# Designing a minibinder for a UspA domain

The target is a UspA domain-containing protein from Nitrososphaerota, and the binder is a 94-residue miniprotein.

Target sequence: MFSNILIAVDGSESASKAFHRSVYLAEKCNSKLDLVHVVQCEVGGDSANTFDVIEELKDKAMKMLEEYRAEAAKNNVPIQIVIMQGDPAKVIIELAKAKSYDLIIMGTRGRSSFKELLIGSVSQKVMHHASCPVMVVR

Starting binder: SKDPELKKILEEEQQKILDDFKKAAKEKGIDPKIAKKSAKNLKKFLKRSAKKFFKTVRPTRKSVKKEVKKLRDIAAMAVAILAGEPVEFVDDNN

Folding the sequences together gives this model.
Amino acid sequence: MFSNILIAVDGSESASKAFHRSVYLAEKCNSKLDLVHVVQCEVGGDSANTFDVIEELKDKAMKMLEEYRAEAAKNNVPIQIVIMQGDPAKVIIELAKAKSYDLIIMGTRGRSSFKELLIGSVSQKVMHHASCPVMVVR
Amino acid sequence: SKDPELKKILEEEQQKILDDFKKAAKEKGIDPKIAKKSAKNLKKFLKRSAKKFFKTVRPTRKSVKKEVKKLRDIAAMAVAILAGEPVEFVDDNN
Repeated sequence: MFSNILIAVDGSESASKAFHRSVYLAEKCNSKLDLVHVVQCEVGGDSANTFDVIEELKDKAMKMLEEYRAEAAKNNVPIQIVIMQGDPAKVIIELAKAKSYDLIIMGTRGRSSFKELLIGSVSQKVMHHASCPVMVVR
Repeated sequence: SKDPELKKILEEEQQKILDDFKKAAKEKGIDPKIAKKSAKNLKKFLKRSAKKFFKTVRPTRKSVKKEVKKLRDIAAMAVAILAGEPVEFVDDNN
């Protein structure tokens, strides 16, 4: 059970806590663990600096994800890194269906979570529409 | 001496990236004026990236291959943004 796990991160503290839970679970269950970050790019396609902005966003995402992968490797949990572009909730829902993950793990709130909401909008949408169980971590 | 060979390889791959960008933009129905402007900007970006690569990175076949993959991903992400579509990148270091 839980053979194919998707862990979604956005650089928030709750995402880091979710990541650590995902490594523990993957180790105990001998799971395949895919680490996803969804990039939202705000530049227009006709801007002269479009490709420079995309490069910076991709480099920052990769650096963050490599740090997580290195940490998981210390526990003998290999991670496949996946970077997606688009709406985070829609992308996570569609990716989980397309790759048939049997568990999604994510934080309860993202970087815009100074509100007292228990669950952020991305997590709420994923829980409502996901094709598999969702574990949300505080 | 090896730098001229690796430079030629990178430039050839960059031309392929530019050609693939133009083809993908057409296939996805992106406005031709936007696609043309974006292709011009991509060409300039690729030229700057090649100069930066050879000034800051030790050129080897492995590092050139890694650079080509990075540039190809950036171009694909730009097409996806213009088309309003999601795109997936799987890390090649797994």

The target's site comprises a loop around Gly45, a helix bearing hydrophobic Phe51 and Ile54 beside several charged residues, and a strand from Gln80 to Gln85. The binder's three helices gather around target Phe51, while its strand, residues 87 to 91, pairs with the target's strand.

All structures and outcomes here are computed from predicted interfaces, not measured. Each candidate is built on, and compared with, the incumbent: the best design so far. Below, residues belong to the binder unless marked as the target's.

## Candidate 1

Problem: Characterise the effect of V87E+E88D on binding.

Solution: Neutral: predicted binding is essentially unaltered. On the strand, Glu87 loses valine's backbone hydrogen bond to target Gln85. The shorter Asp88 gives up glutamate's contacts with target Val82 and Met84 and its salt bridge to target Lys99. The contacts do not explain why these losses cost so little. The starting design remains the incumbent.

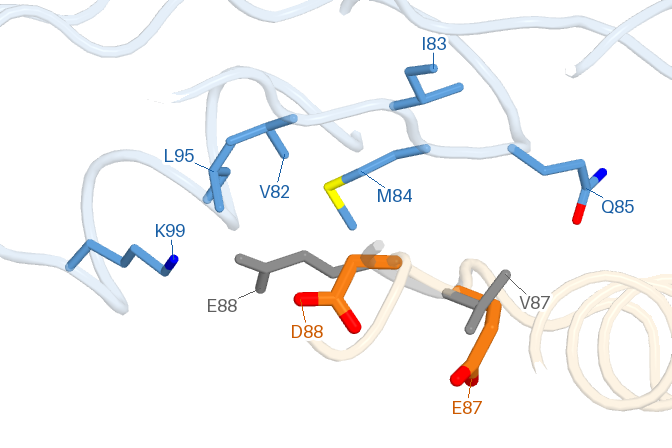
V87E+E88D, with old side chains gray, new ones orange and target residues, including Met84, Gln85 and Lys99, blue. Only one of the repeated predictions is pictured each time, with dashes for its possible hydrogen bonds; a bond that most other predictions lack is treated as absent in the text.

## Candidate 2

Problem: In your view, is A50L+R58P a gain or a loss for binding?

Solution: Seemingly neither; the prediction is a wash. Position 50, in the second helix, and position 58, in a loop, make no lasting contact with the target before or after, which probably explains their tolerance. Neither change is kept.

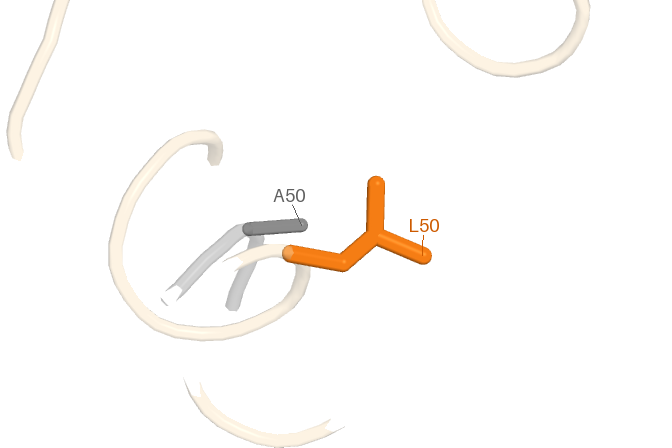
A50L, with no target residue near enough to draw.

## Candidate 3

Problem: Suppose someone swaps in D73Q+E88P. Is that an upgrade for binding?

Solution: No, more of a wash, as modelled. In the third helix, Gln73 replaces aspartate's salt bridge to target Lys58 with a hydrogen bond, plausibly a fair substitute. Pro88 still touches target Met84 but lets go of target Val82 and Lys99. The incumbent stays.

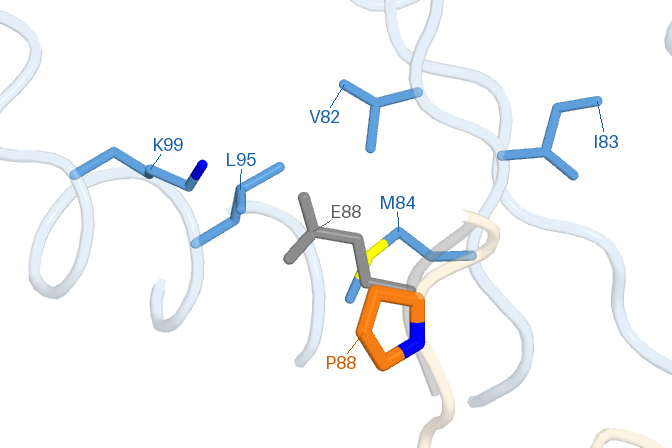
E88P beside target Val82, Met84 and Lys99.

## Candidate 4

Problem: Can you tell whether F21V+M77Y improves or worsens binding?

Solution: It is predicted to worsen it greatly. Phe21 reaches from the first helix to target Phe51, and the smaller valine falls short. Tyr77, in the third helix, lies against target Ile54 and Gln85, as methionine does. Lost aromatic packing or an awkwardly buried hydroxyl could be responsible, but the pair cannot be separated. Both are discarded.

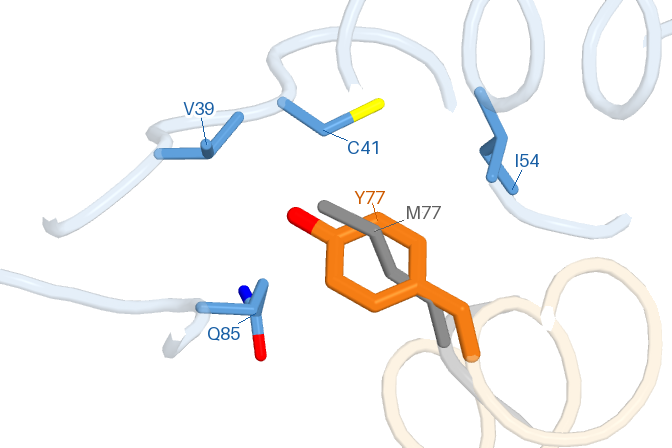
M77Y among target Val39, Cys41, Ile54 and Gln85.

## Candidate 5

Problem: Choose one label for I74F+I81N: beneficial, detrimental, or neutral.

Solution: Detrimental, and severely so in the prediction. In the incumbent's third helix, Ile74 meets target Phe51, Ile54 and Glu55, while Ile81 meets target Cys41, Ile54 and Gln85. The candidate cannot be placed reliably, so its contacts are unknown. Phenylalanine may crowd this largely hydrophobic patch, and asparagine may be too polar for it. The incumbent stands.

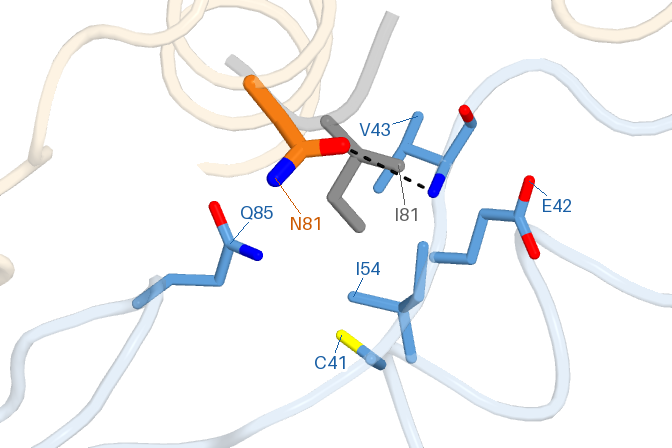
I81N with target Cys41, Val43, Ile54 and Gln85.

## Candidate 6

Problem: What does K37H+N93Y do to the binder's affinity?

Solution: Nothing meaningful; predicted affinity holds steady. His37, in the second helix, keeps lysine's contact with target Asp46 and hydrogen-bonds to its backbone. In the tail, where Asn93 only grazes the surface, tyrosine rests against target Met62, Arg69 and Ile81. However, Asp91 loses its salt bridge to target Arg69, so gains and losses may cancel. Neither change is adopted.

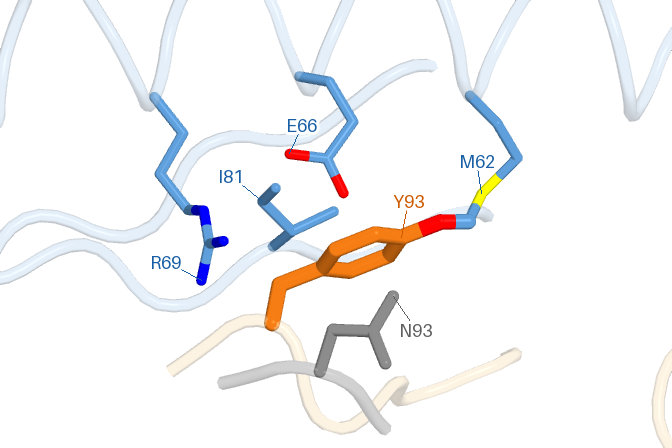
N93Y beside target Met62, Glu66, Arg69 and Ile81.

## Candidate 7

Problem: Characterise the effect of I17V+N94Q on binding.

Solution: Neutral: computed binding hardly moves. Position 17, in the first helix, has no regular target partner either way. Gln94 drops asparagine's hydrogen bond to target Arg69 and its contact with target Gln80, suggesting that the last residue contributes little. The incumbent is unchanged.

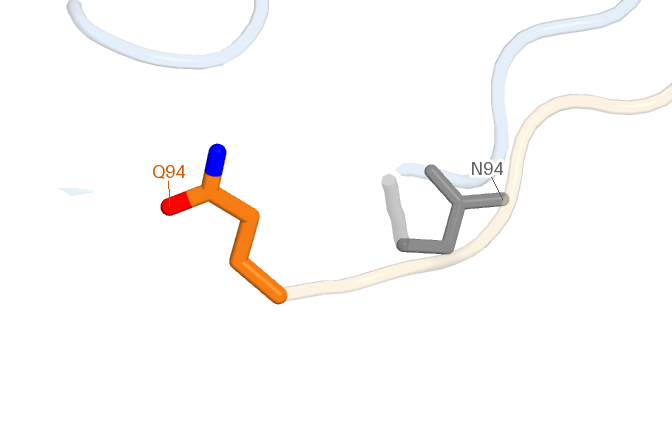
N94Q, with the old binder overlaid on the new pose and no target residue close enough to show.

## Candidate 8

Problem: Would you call F21Y+A78I a gain or a loss for binding?

Solution: Seemingly a large loss, by prediction. Phe21 and the third helix's Ala78 both touch target Phe51 in the incumbent, but no dependable arrangement emerges for this candidate. Branched isoleucine may not fit where alanine does, or tyrosine's hydroxyl may disturb the nonpolar cluster. Both are dropped.

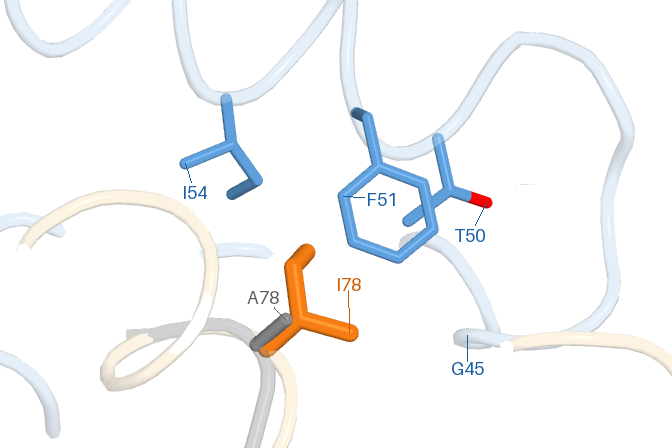
A78I with target Gly45, Thr50, Phe51 and Ile54.

## Candidate 9

Problem: Suppose E88V+N94Q is swapped in. Is that an upgrade?

Solution: No, the expected result is a wash. Val88 retains only target Met84 among glutamate's partners, and Gln94 again disengages. The salt bridge to target Lys99 looks dispensable, perhaps because water competes for exposed charges. The starting design carries on.

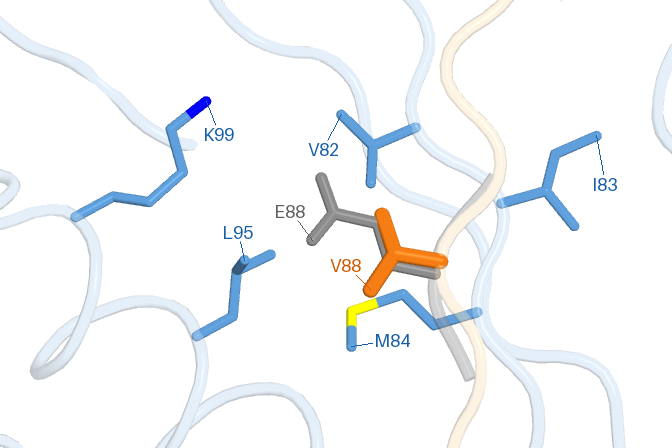
E88V near target Val82, Met84 and Lys99.

## Candidate 10

Problem: Does V90E+N93D improve or worsen binding?

Solution: Neither; it looks neutral in the model. Val90 leans on target Gln80 from the strand, whereas glutamate merely brushes it. Asp93 loses asparagine's faint contact with target Glu66 and Arg69. These side chains appear peripheral, and the incumbent stays.

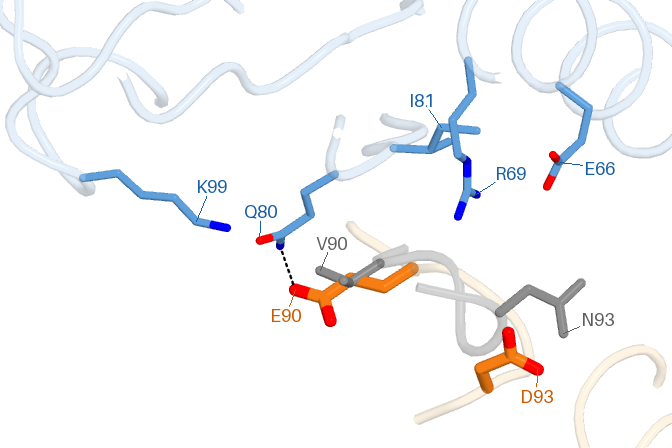
V90E+N93D with target Glu66, Arg69, Gln80 and Ile81.

## Candidate 11

Problem: Choose one label for S38M+N94Q: beneficial, detrimental, or neutral.

Solution: Neutral, as predicted. In the second helix, Met38 trades serine's hydrogen bond to the backbone of target Gly45 for packing against target Gly45, Thr50 and Phe51, possibly an even exchange. Gln94 only skims target Arg69. Neither change goes forward.

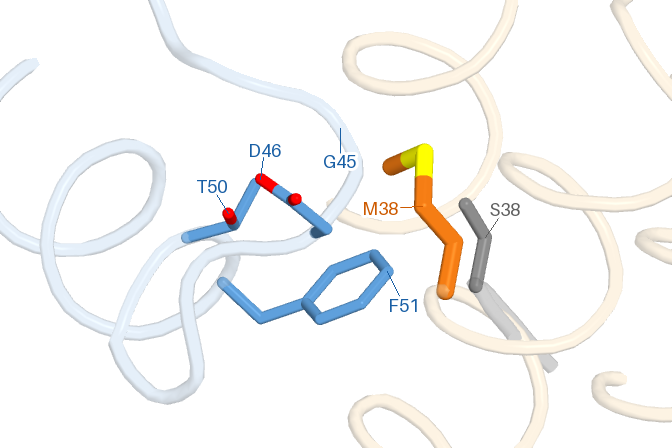
S38M beside target Gly45, Asp46, Thr50 and Phe51.

## Candidate 12

Problem: What does N41T+L42I do to affinity for the target?

Solution: It lowers predicted affinity. Both second-helix positions still touch target Phe51, and Thr41 also meets target Ala48, but asparagine's hydrogen bond to the backbone of target Ser47 disappears. That loss may matter, as may placing two beta-branched residues side by side in a helix. The pair is rejected.

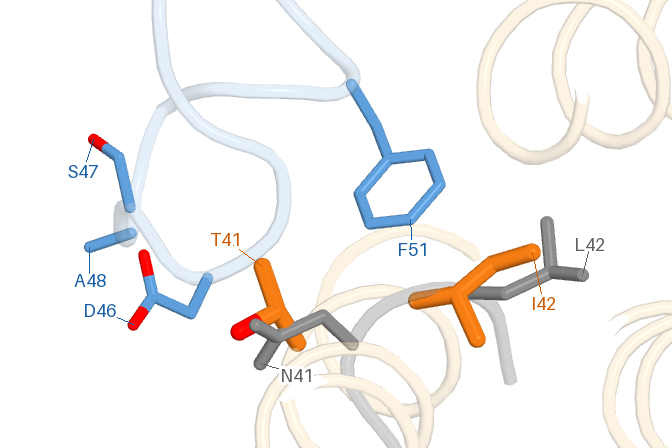
N41T+L42I near target Ser47, Ala48 and Phe51.

## Candidate 13

Problem: Characterise the effect of S38Q+E88A on binding.

Solution: Favourable: predicted binding improves. Where serine bonds only to target Gly45, Gln38 hydrogen-bonds to the backbone of target Gly45 and Ser47, and to target Thr50. A long side chain with a polar tip seems to suit this loop, offering packing as well as partners for its polar groups. Nearby, Ile34 now touches target Gly45.

Ala88 keeps only the contact with target Met84, like proline and valine in earlier neutral candidates. This hints at Gln38 as the cause without isolating it. The candidate becomes the incumbent, carrying both changes forward.

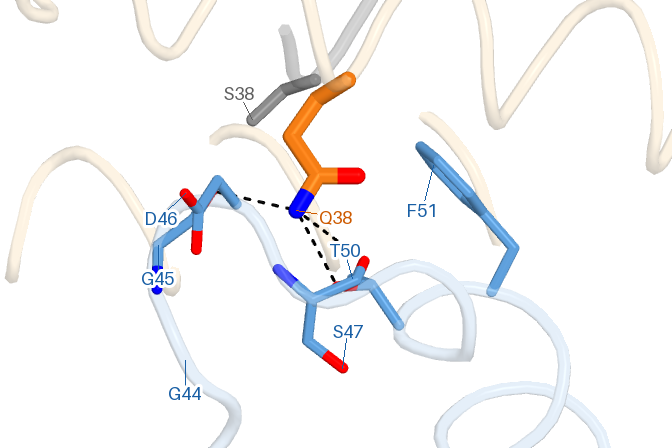
S38Q among target Gly45, Ser47, Thr50 and Phe51.

## Candidate 14

Problem: In your view, is M77F+V87A a gain or a loss for binding?

Solution: Seemingly a large gain, by prediction. Phe77 keeps methionine's contacts with target Ile54 and Gln85 and meets target Cys41 in place of target Val39. Ala87 preserves the backbone bond to target Gln85, while Phe89 settles against target Ile54, Lys58 and Ile83.

A rigid, nonpolar ring may fill this patch better, and a smaller residue at 87 may let the strand sit closer, but their shares are unknown. Both changes enter the new incumbent.

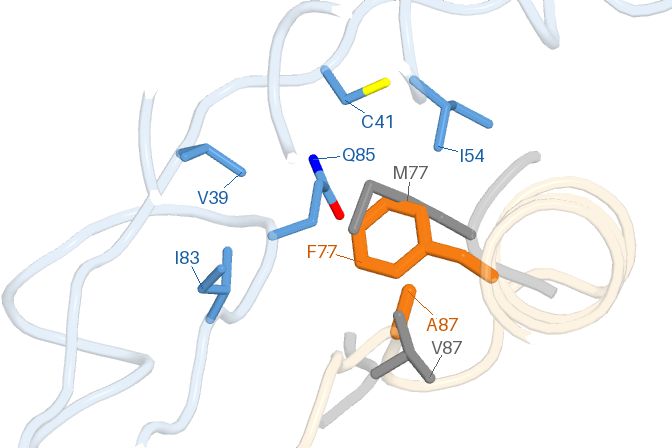
M77F+V87A with target Val39, Cys41, Ile54, Ile83 and Gln85.

## Candidate 15

Problem: Suppose someone swaps in A87S+F89W. Is that an upgrade for binding?

Solution: No, a steep predicted downgrade. Both strand positions keep their backbone hydrogen bonds, but Trp89 loses phenylalanine's contact with target Ile54 while retaining target Lys58 and Ile83. The larger ring may fit poorly between the target's helix and strand, though polar Ser87 could also contribute. The incumbent holds.

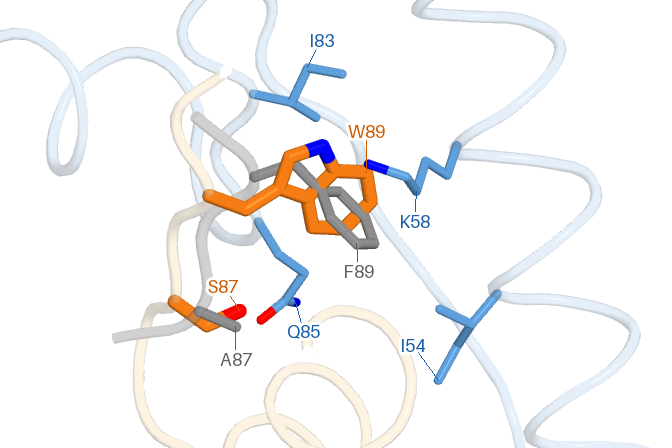
A87S+F89W beside target Ile54, Lys58, Ile83 and Gln85.

## Candidate 16

Problem: Can you tell whether N41Q+F77M improves or worsens binding?

Solution: It worsens modelled binding. The longer Gln41 bonds to target Asn49 and Thr50 instead of target Ser47, and Ile34, Lys37 and Gln38 each lose an interaction with the target's loop. Met77 gives up the ring's contact with target Cys41. Either a shifted loop or poorer packing could explain the decline. Neither change is kept.

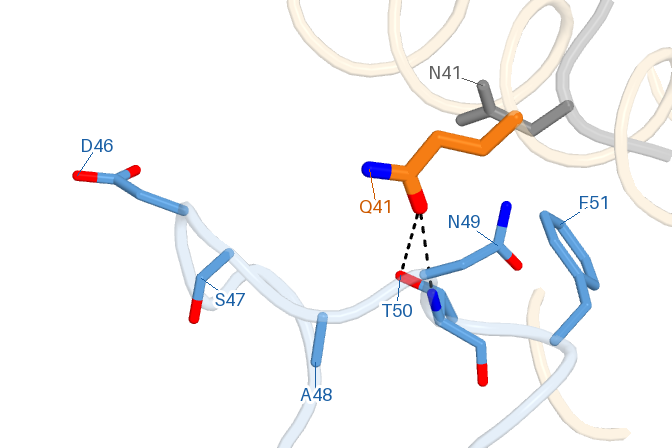
N41Q near target Ser47, Asn49, Thr50 and Phe51.

## Candidate 17

Problem: Choose one label for Q38Y+N94M: beneficial, detrimental, or neutral.

Solution: Neutral, as computed. Tyr38 replaces glutamine's hydrogen bonds with packing against target Val43, Thr50 and Phe51, suggesting that a broad ring can compensate for them. Met94 loses what little contact asparagine has with target Pro78 and Ile79. The incumbent remains.

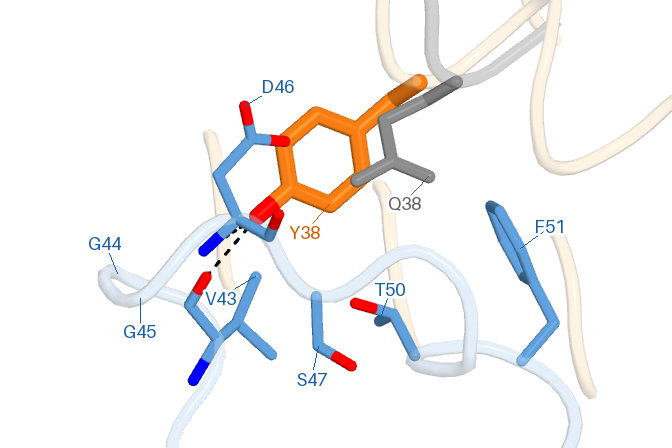
Q38Y among target Val43, Gly45, Thr50 and Phe51.

## The final design

The best design is candidate 14, which carries S38Q+M77F+V87A+E88A. Its interface is confidently modelled, and it is predicted to bind far better than the start.

Final binder: SKDPELKKILEEEQQKILDDFKKAAKEKGIDPKIAKKQAKNLKKFLKRSAKKFFKTVRPTRKSVKKEVKKLRDIAAFAVAILAGEPAAFVDDNN

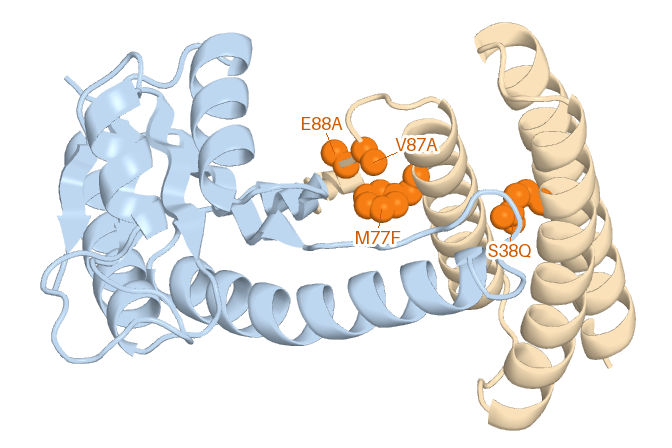
The whole final complex, with the target pale blue, the binder pale orange and side chains that differ from the start as orange spheres.

## What this target wants

The predictions favor a close hydrophobic fit. Phe21, Leu42, Phe45, Ile74 and little Ala78 surround target Phe51, Phe77 and Phe89 cover target Ile54, and Ile81 meets target Cys41. Alongside, Arg48 and Lys70 pair with target Asp52, Glu55 and Asp59, although their importance is untested.

At the target's loop, the predictions favor asparagine at 41 and a long, polar-tipped residue at 38, either glutamine or tyrosine. Along the strand, the favored design pairs through the backbone at 87, 89 and 91, with alanine sufficient at 87 and 88. Positions 90, 93 and 94 tolerate the substitutions tried, with no evident reward.

Since changes come in pairs, blame for any one is tentative. Still, the predictions argue against shrinking Phe21, enlarging residues 74, 78 or 89, adding polar groups at 21, 77 or 81, and disturbing Asn41's hold on the target's loop.